Biochemist: What surface does this minibinder cover on its target, a DUF695 domain-containing protein from Gammaproteobacteria?

The target sequence is MTTTPEADIHFTATGEEDGKTLLFRSLRKIPEGSNPADYPYLVTIFWPYVAVDDGGMPDADTNEDQIEFEEAISHLDSKGTGHLMLVVTGNGSKEWNWYVADVNSWMEQLNTALSERAEFPIEIENCQQPDWSLYHDFISGVEGINQPIS

The starting binder is LDENMTIYLEIEPARPDDPGFPWWDVIAYVEVDGKEYELELFVLNPDVEYVREIVRYVIRQRQR

Computed backbone of the complex, before any changes:
């Protein structure tokens, strides 16, 4: 179990899509001691919601439910299982992007974590992405303001 | 054109013998602008039109 302070490894950023703000939460770097090749599956959890007019953000009740969901599955963020690397909120959807070691095992643990709770309105997509390109492309976009990564 | 998407769906229970695992496994074959995608999703709601909306959303994200 890791209790690493979130301020040391997490950051937030903003972007724009179709004139609406996107909020990003991500890690500054790959978790210490982890190799992306050991987590070759990208699992994206989508939570569509009814956005506040023109803002594209969830209302307070939806946000509280999303926090409860995150907390319920936060223990899956561990060495050997998976890493939550990028969270995107805006334009009527919230997305949690996980890199996991094994999709079936991760889904079993996810289902167990959620089994005694009210059903959350999530959909899950998975694909192979051993190069972690979604995460790296996001980081390159953020760091393009400061120092581009070759 | 982004709206010119062909989507084929295969939807089945992910674990048909396990009622404690209510997820449906979706394989989506998508063609748009000469590019082909194959997606795998897990969904709790297997409604075809709903799943098509999710697939369109996922493809839009990959085209950005």
């Amino acid at each position: 179990m890791t209790t690493t302070p979130e301020a040391d490894i997490h950051f937030t950023a903003t972007g724009e899509e179709d004139g609406k703000t996107l909020l990003f939460r991500s890690l500054r770097k790959i978790p210490e001691g982890s190799n992306p090749a050991d987590y070759p599956y990208l699992v994206t959890i989508f939570w569509p919601y009814v956005a506040v007019d023109d803002g594209g953000m969830p209302d307070a009740d939806t946000n509280e439910d999303q926090i409860e969901f995150e907390e319920a599955i936060s223990h899956l963020d561990s060495k050997g299982t998976g890493h939550l690397m990028l969270v995107v909120t805006g334009n009527g959807s919230k997305e949690w992007n996980w890199y996991v070691a094994d999709v079936n095992s991760w889904m079993e643990q996810l289902n167990t974590a959620l089994s005694e709770r009210a059903e959350f309105p999530i959909e899950i997509e998975n694909c192979q992405q051993p190069d972690w390109s979604l995460y790296h492309d996001f980081i390159s976009g953020v760091e393009g303001i400061n120092q581009p990564i070759s | 054109l982004d709206e010119n998407m062909t989507i084929y769906l295969e939807i089945e229970p992910a674990r048909p013998d396990d009622p404690g695992f209510p997820w449906w496994d979706v394989i989506a074959y998508v063609e748009v602008d000469g590019k082909e995608y194959e997606l795998e999703l897990f969904v709790l709601n297997p409604d075809v039109e709903y799943v098509r909306e999710i697939v369109r959303y996922v493809i839009r994200q990959r085209q950005r």

Structural biologist: It covers a helix and the neighbouring sheet. A binder loop lies against the target helix around Met107 and Asn111, the binder's third strand pairs with the target's Ile124 and Asn126, and the binder's helix crosses Phe46 and several glutamates on the target sheet. All structures and outcomes here are computed, not measured.

Biochemist: The first trial is F21Y, in the binder's loop. What happens?

Structural biologist: Predicted binding is greatly reduced. Binder Phe21 rests against target Met107 and Asn111, whereas the tyrosine variant has no reliable placement. The added hydroxyl may be hard to accommodate there.

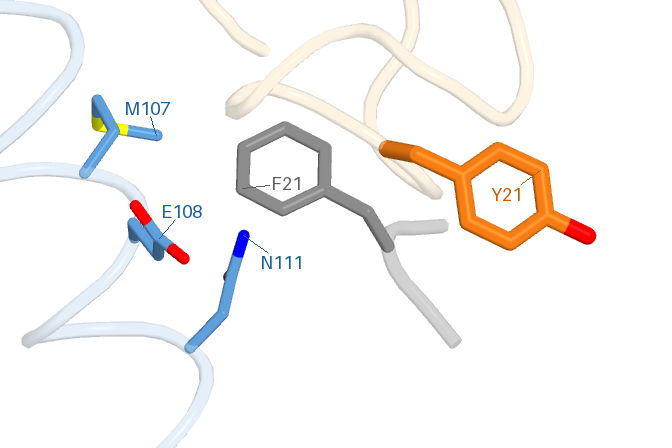
F21Y beside target Met107, Glu108 and Asn111, with the old side chain gray, the new one orange and target residues blue. In every panel, a dashed line is a polar contact in that particular model; the text counts only contacts that most of the models share.

Biochemist: What about R62S, in the binder's helix?

Structural biologist: Predicted affinity is much lower. Binder Arg62 forms a salt bridge with target Glu125. Serine, short and neutral, makes no lasting contact, and the binder sits differently, suggesting that the charge pair helps position it.

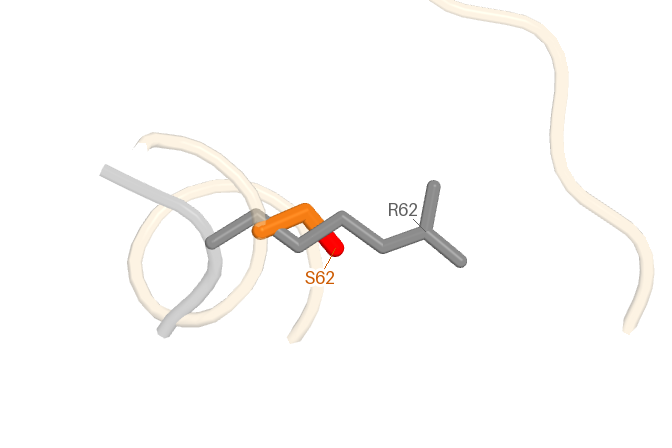
R62S, with the old binder laid onto the new pose and no target residue near enough to draw.

Biochemist: And Y50F, earlier in that helix?

Structural biologist: It is a poorer predicted binder. Binder Tyr50 lies against target Glu123 and hydrogen-bonds to it. Phenylalanine lacks the hydroxyl for that bond and touches target Thr21 instead, in an altered pose.

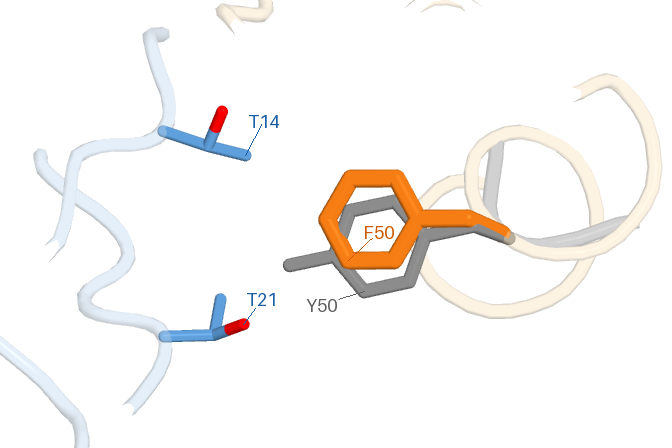
Y50F near target Thr14 and Thr21, with the old binder laid onto the new pose.

Biochemist: How does F42V fare, on the third strand?

Structural biologist: Predicted binding is sharply reduced. Binder Phe42 nestles against target Val103, Met107 and Ile124, and pairs its backbone with Ile124. Valine gives no dependable pose, perhaps because it is too short to cover this hydrophobic patch.

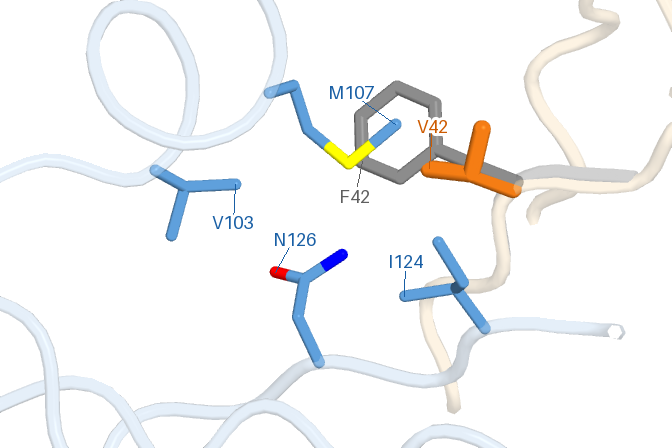
F42V laid onto the earlier pose, with target Val103, Met107, Ile124 and Asn126.

Biochemist: What does Y50T do?

Structural biologist: Predicted affinity is far lower, and the placement is uncertain. Threonine has a hydroxyl, but probably cannot carry it out to target Glu123 as tyrosine's ring does.

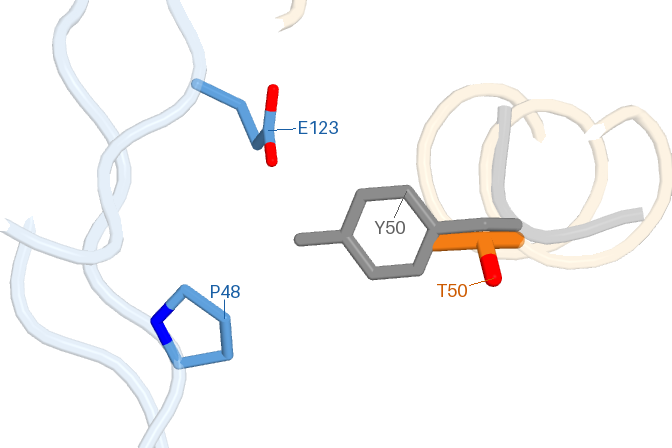
Y50T laid onto the earlier pose, with target Pro48 and Glu123.

Biochemist: And Y50E?

Structural biologist: That is a much poorer predicted binder, again without a trustworthy pose. It replaces a hydrogen-bond donor with a negative charge, which target Glu123 would be expected to repel.

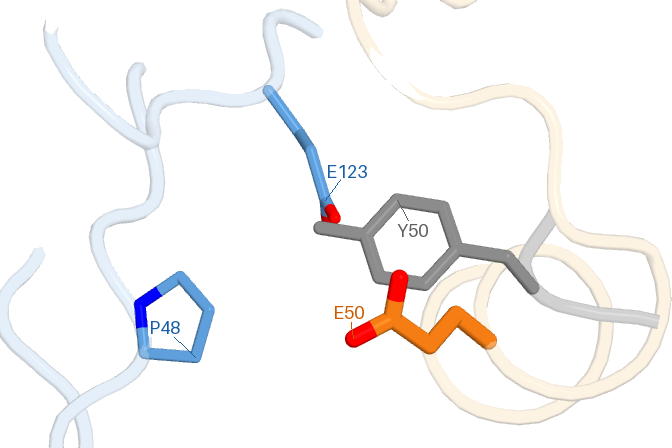
Y50E with target Pro48 and Glu123.

Biochemist: Back in the loop, what comes of F21L?

Structural biologist: Predicted binding is greatly reduced. Leucine leaves target Met107 and Asn111 for Leu114. Binder Arg15 also loses its salt bridge to target Glu108, and binder Gly20 its backbone hydrogen bond to target Asn111, so the flat phenyl ring may help seat the whole loop.

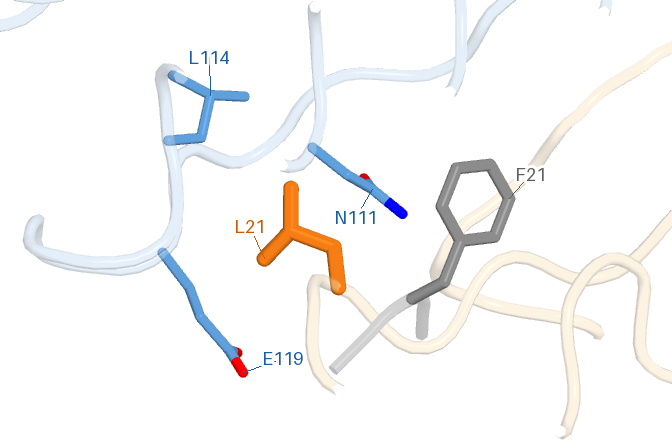
F21L near target Asn111, Leu114 and Glu119, with the old binder laid onto the new pose.

Biochemist: What about Y57W, in the helix?

Structural biologist: Predicted binding is essentially unchanged. Tryptophan keeps tyrosine's contact with target Phe46 and Ser93 but gives up Glu95, hydrogen bond included. Other contacts come and go, perhaps balancing out, and the working design keeps Tyr57.

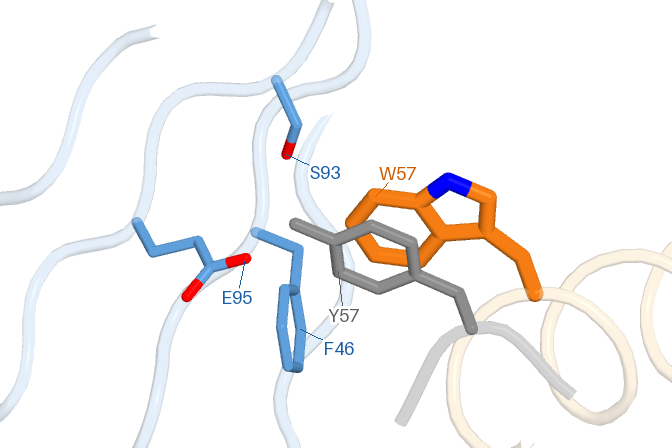
Y57W with target Phe46, Ser93 and Glu95.

Biochemist: How does the loop take W23H?

Structural biologist: Predicted affinity is much lower. Binder Trp23 spreads across target Met107, Leu110, Ile122 and Ile124 and hydrogen-bonds to Asn111. Histidine yields no reliable pose, probably because its smaller, more polar ring covers too little hydrophobic surface.

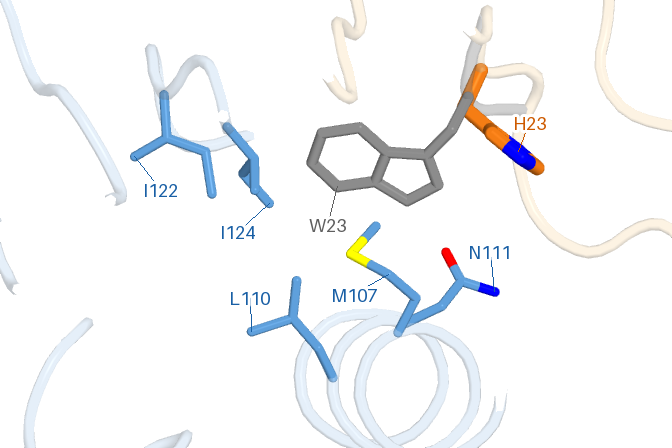
W23H laid onto the earlier pose, with target Met107, Leu110, Asn111, Ile122 and Ile124.

Biochemist: And W23N?

Structural biologist: It too is a far poorer predicted binder, with no settled placement. Asparagine can donate a hydrogen bond, but that seems no substitute for tryptophan's broad nonpolar face.

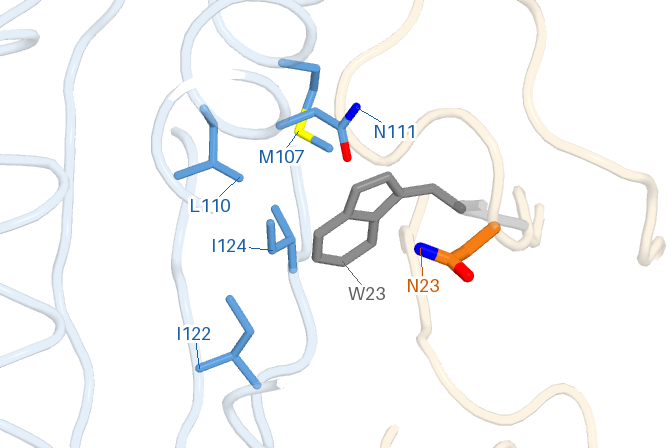
W23N laid onto the earlier pose, with target Met107, Leu110, Asn111, Ile122 and Ile124.

Biochemist: What does Q61R do, late in the helix?

Structural biologist: Predicted binding is improved. Binder Gln61 only grazes target Glu17 and Glu95, while arginine lies against Glu95 and forms a salt bridge with it. A long, positive side chain plausibly suits this acidic surface. The swap enters the working design.

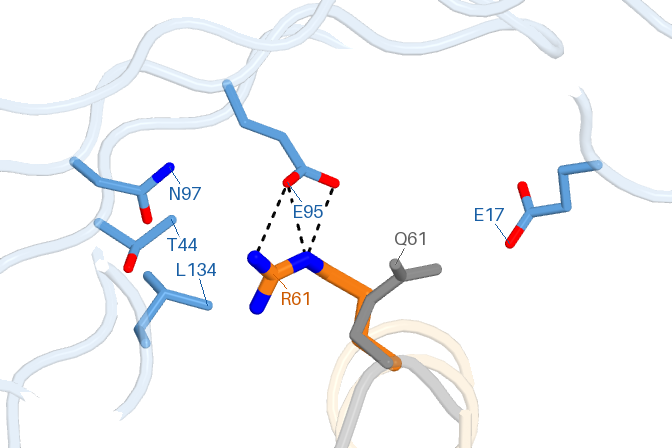
Q61R with target Glu17, Thr44, Glu95, Asn97 and Leu134.

Biochemist: On that background, what about Y57H?

Structural biologist: Predicted affinity is about the same. Histidine keeps the contact with target Phe46 and a hydrogen bond to Ser93, but loses the bond to Glu95, which appears dispensable. Tyr57 stays in the binder.

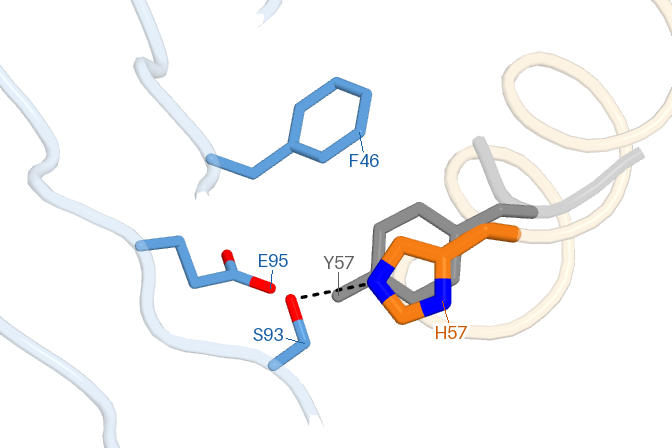
Y57H with target Phe46, Ser93 and Glu95.

Biochemist: How does F42L compare?

Structural biologist: It is a poorer predicted binder. Leucine preserves the backbone pairing and still touches target Met107 and Ile124, but no longer reaches Val103. It probably fills the patch less completely than phenylalanine.

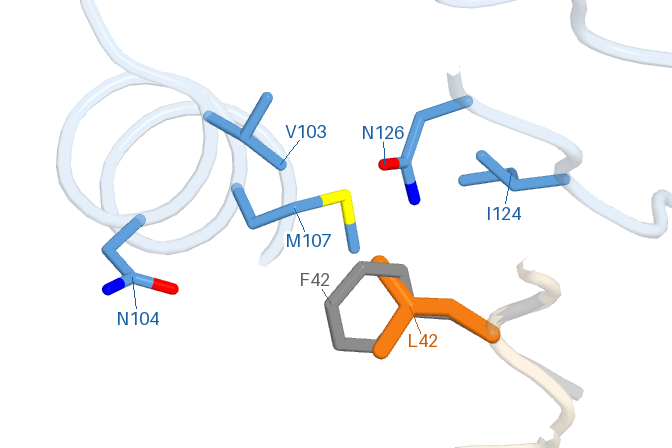
F42L with target Val103, Asn104, Met107, Ile124 and Asn126.

Biochemist: What happens to F21L with binder Arg61 present?

Structural biologist: Predicted binding is again greatly reduced. Leucine touches target Asn111 and Leu114 but misses Met107, and binder Arg15 and Gly20 once more lose their links to the target helix.

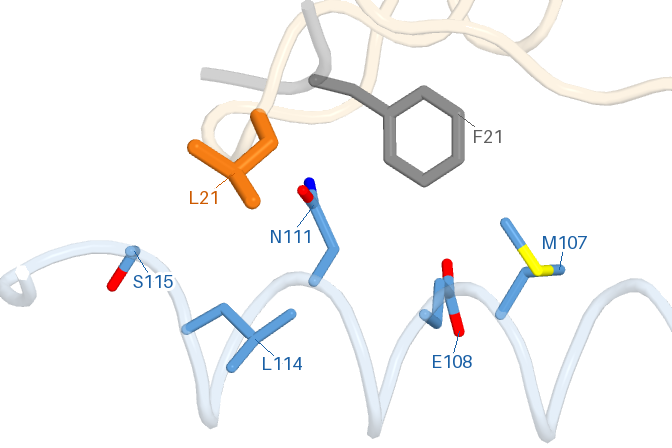
F21L with target Met107, Glu108, Asn111, Leu114 and Ser115.

Biochemist: And F42H?

Structural biologist: Predicted binding is roughly unchanged. Like leucine, histidine loses target Val103 while keeping Met107, Ile124 and the backbone pairing. It also hydrogen-bonds to target Asn126, which may compensate. The working design retains Phe42.

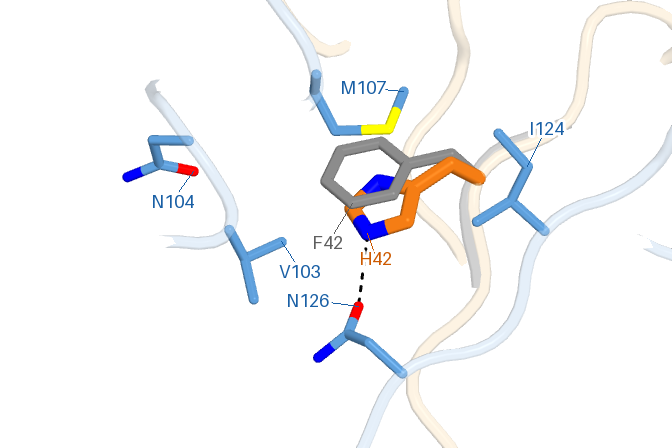
F42H with target Val103, Asn104, Met107, Ile124 and Asn126.

Biochemist: What about V58R, in the helix?

Structural biologist: Predicted affinity is higher. Binder Val58 touches target Phe46 and Glu125. Arginine keeps the Phe46 contact and forms salt bridges with target Glu95 and Glu125, so it seems to suit both the ring and the acids. Binder Leu39 and Leu41 also gain contact with target Glu125 and Phe46, respectively. This swap joins Q61R in the working design.

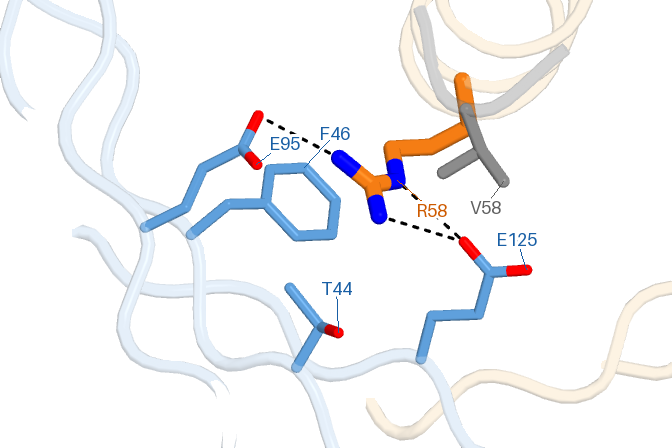
V58R with target Thr44, Phe46, Glu95 and Glu125.

Biochemist: With both those arginines in place, how does F21Y do?

Structural biologist: It is a much poorer predicted binder. Tyrosine makes a backbone hydrogen bond to target Asn111 but loses phenylalanine's packing against the helix. The bonds from binder Arg15 and Gly20 disappear too, suggesting that the hydroxyl unsettles the loop.

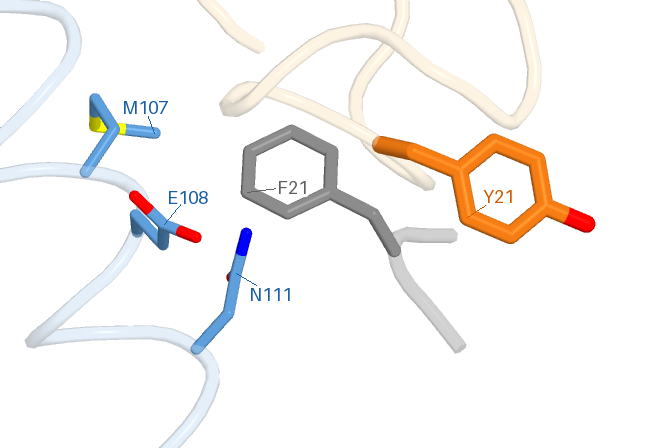
F21Y with target Met107, Glu108 and Asn111.

Biochemist: What comes of L41E, on the third strand?

Structural biologist: Predicted binding is reduced. Binder Leu41 lies against target Phe46 and Glu125. Glutamate loses Phe46 and brings its negative charge close to Glu125. A new salt bridge from binder Arg58 to target Glu123 apparently cannot offset that.

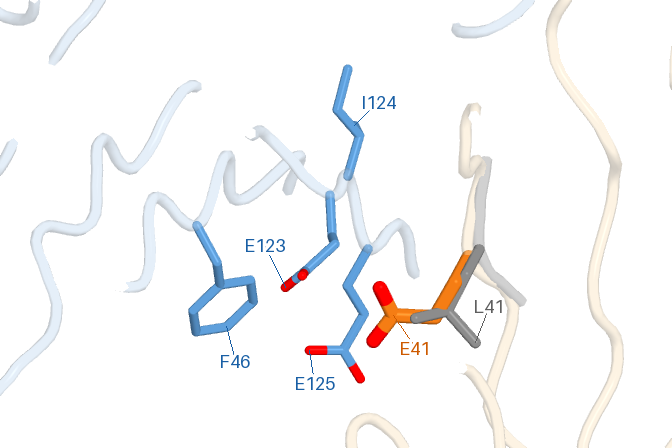
L41E with target Phe46, Glu123, Ile124 and Glu125.

Biochemist: And R58N?

Structural biologist: Predicted affinity is far lower. Asparagine touches target Phe46 and Glu125 but cannot form arginine's salt bridges, and binder Arg61 loses one it has been making with target Glu17. Charge and reach both seem to matter here.

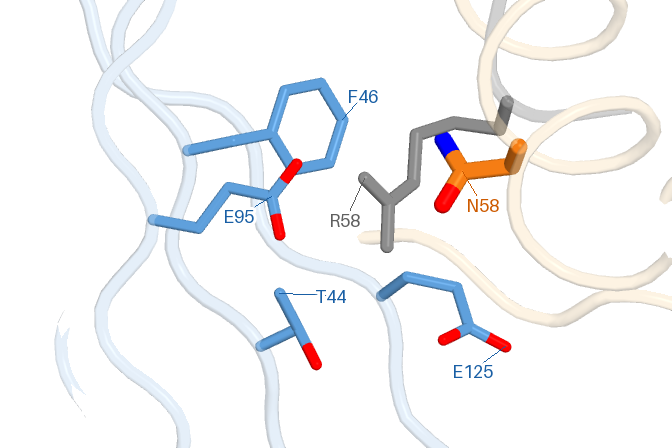
R58N with target Thr44, Phe46, Glu95 and Glu125.

Biochemist: Which design comes out best overall?

Structural biologist: The one carrying V58R+Q61R, a far better predicted binder than the start, with a confidently modelled interface.

Its sequence is LDENMTIYLEIEPARPDDPGFPWWDVIAYVEVDGKEYELELFVLNPDVEYVREIVRYRIRRRQR

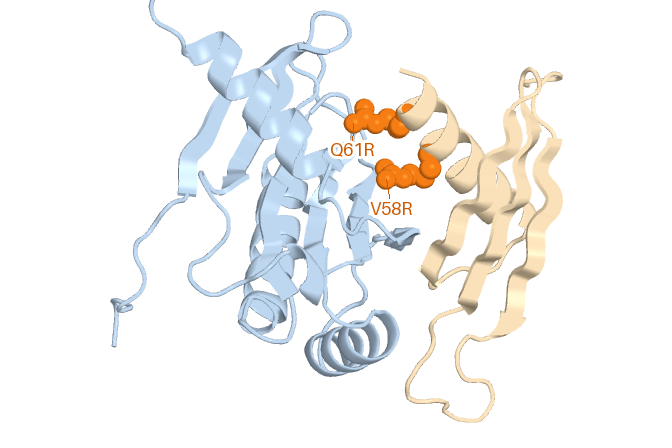
The final complex, with the target pale blue, the binder pale orange and the changed side chains as orange spheres.

Biochemist: So what does this target want from a binder?

Structural biologist: The predictions favor aromatic side chains against its hydrophobic patch and positive charge over its acidic sheet. On the patch, that means binder Phe21 against target Met107 and Asn111, Trp23 across target Met107, Ile122 and Ile124, and Phe42 beside target Val103, with the binder's strand paired to target Ile124 and Asn126. Histidine is tolerated at binder position 42.

Over the sheet, they favor arginines at binder positions 58, 61 and 62, facing target Glu17, Glu95 and Glu125, along with binder Tyr50 hydrogen-bonding to target Glu123 and binder Leu41 against target Phe46. Binder position 57 accepts tyrosine, tryptophan or histidine.

The binder swaps to avoid, by these predictions, are tyrosine or leucine at 21, smaller polar residues at 23, valine or leucine at 42, loss of the tyrosine at 50, short neutral residues at 58 or 62, and negative charge at 41 or 50, next to the target's glutamates.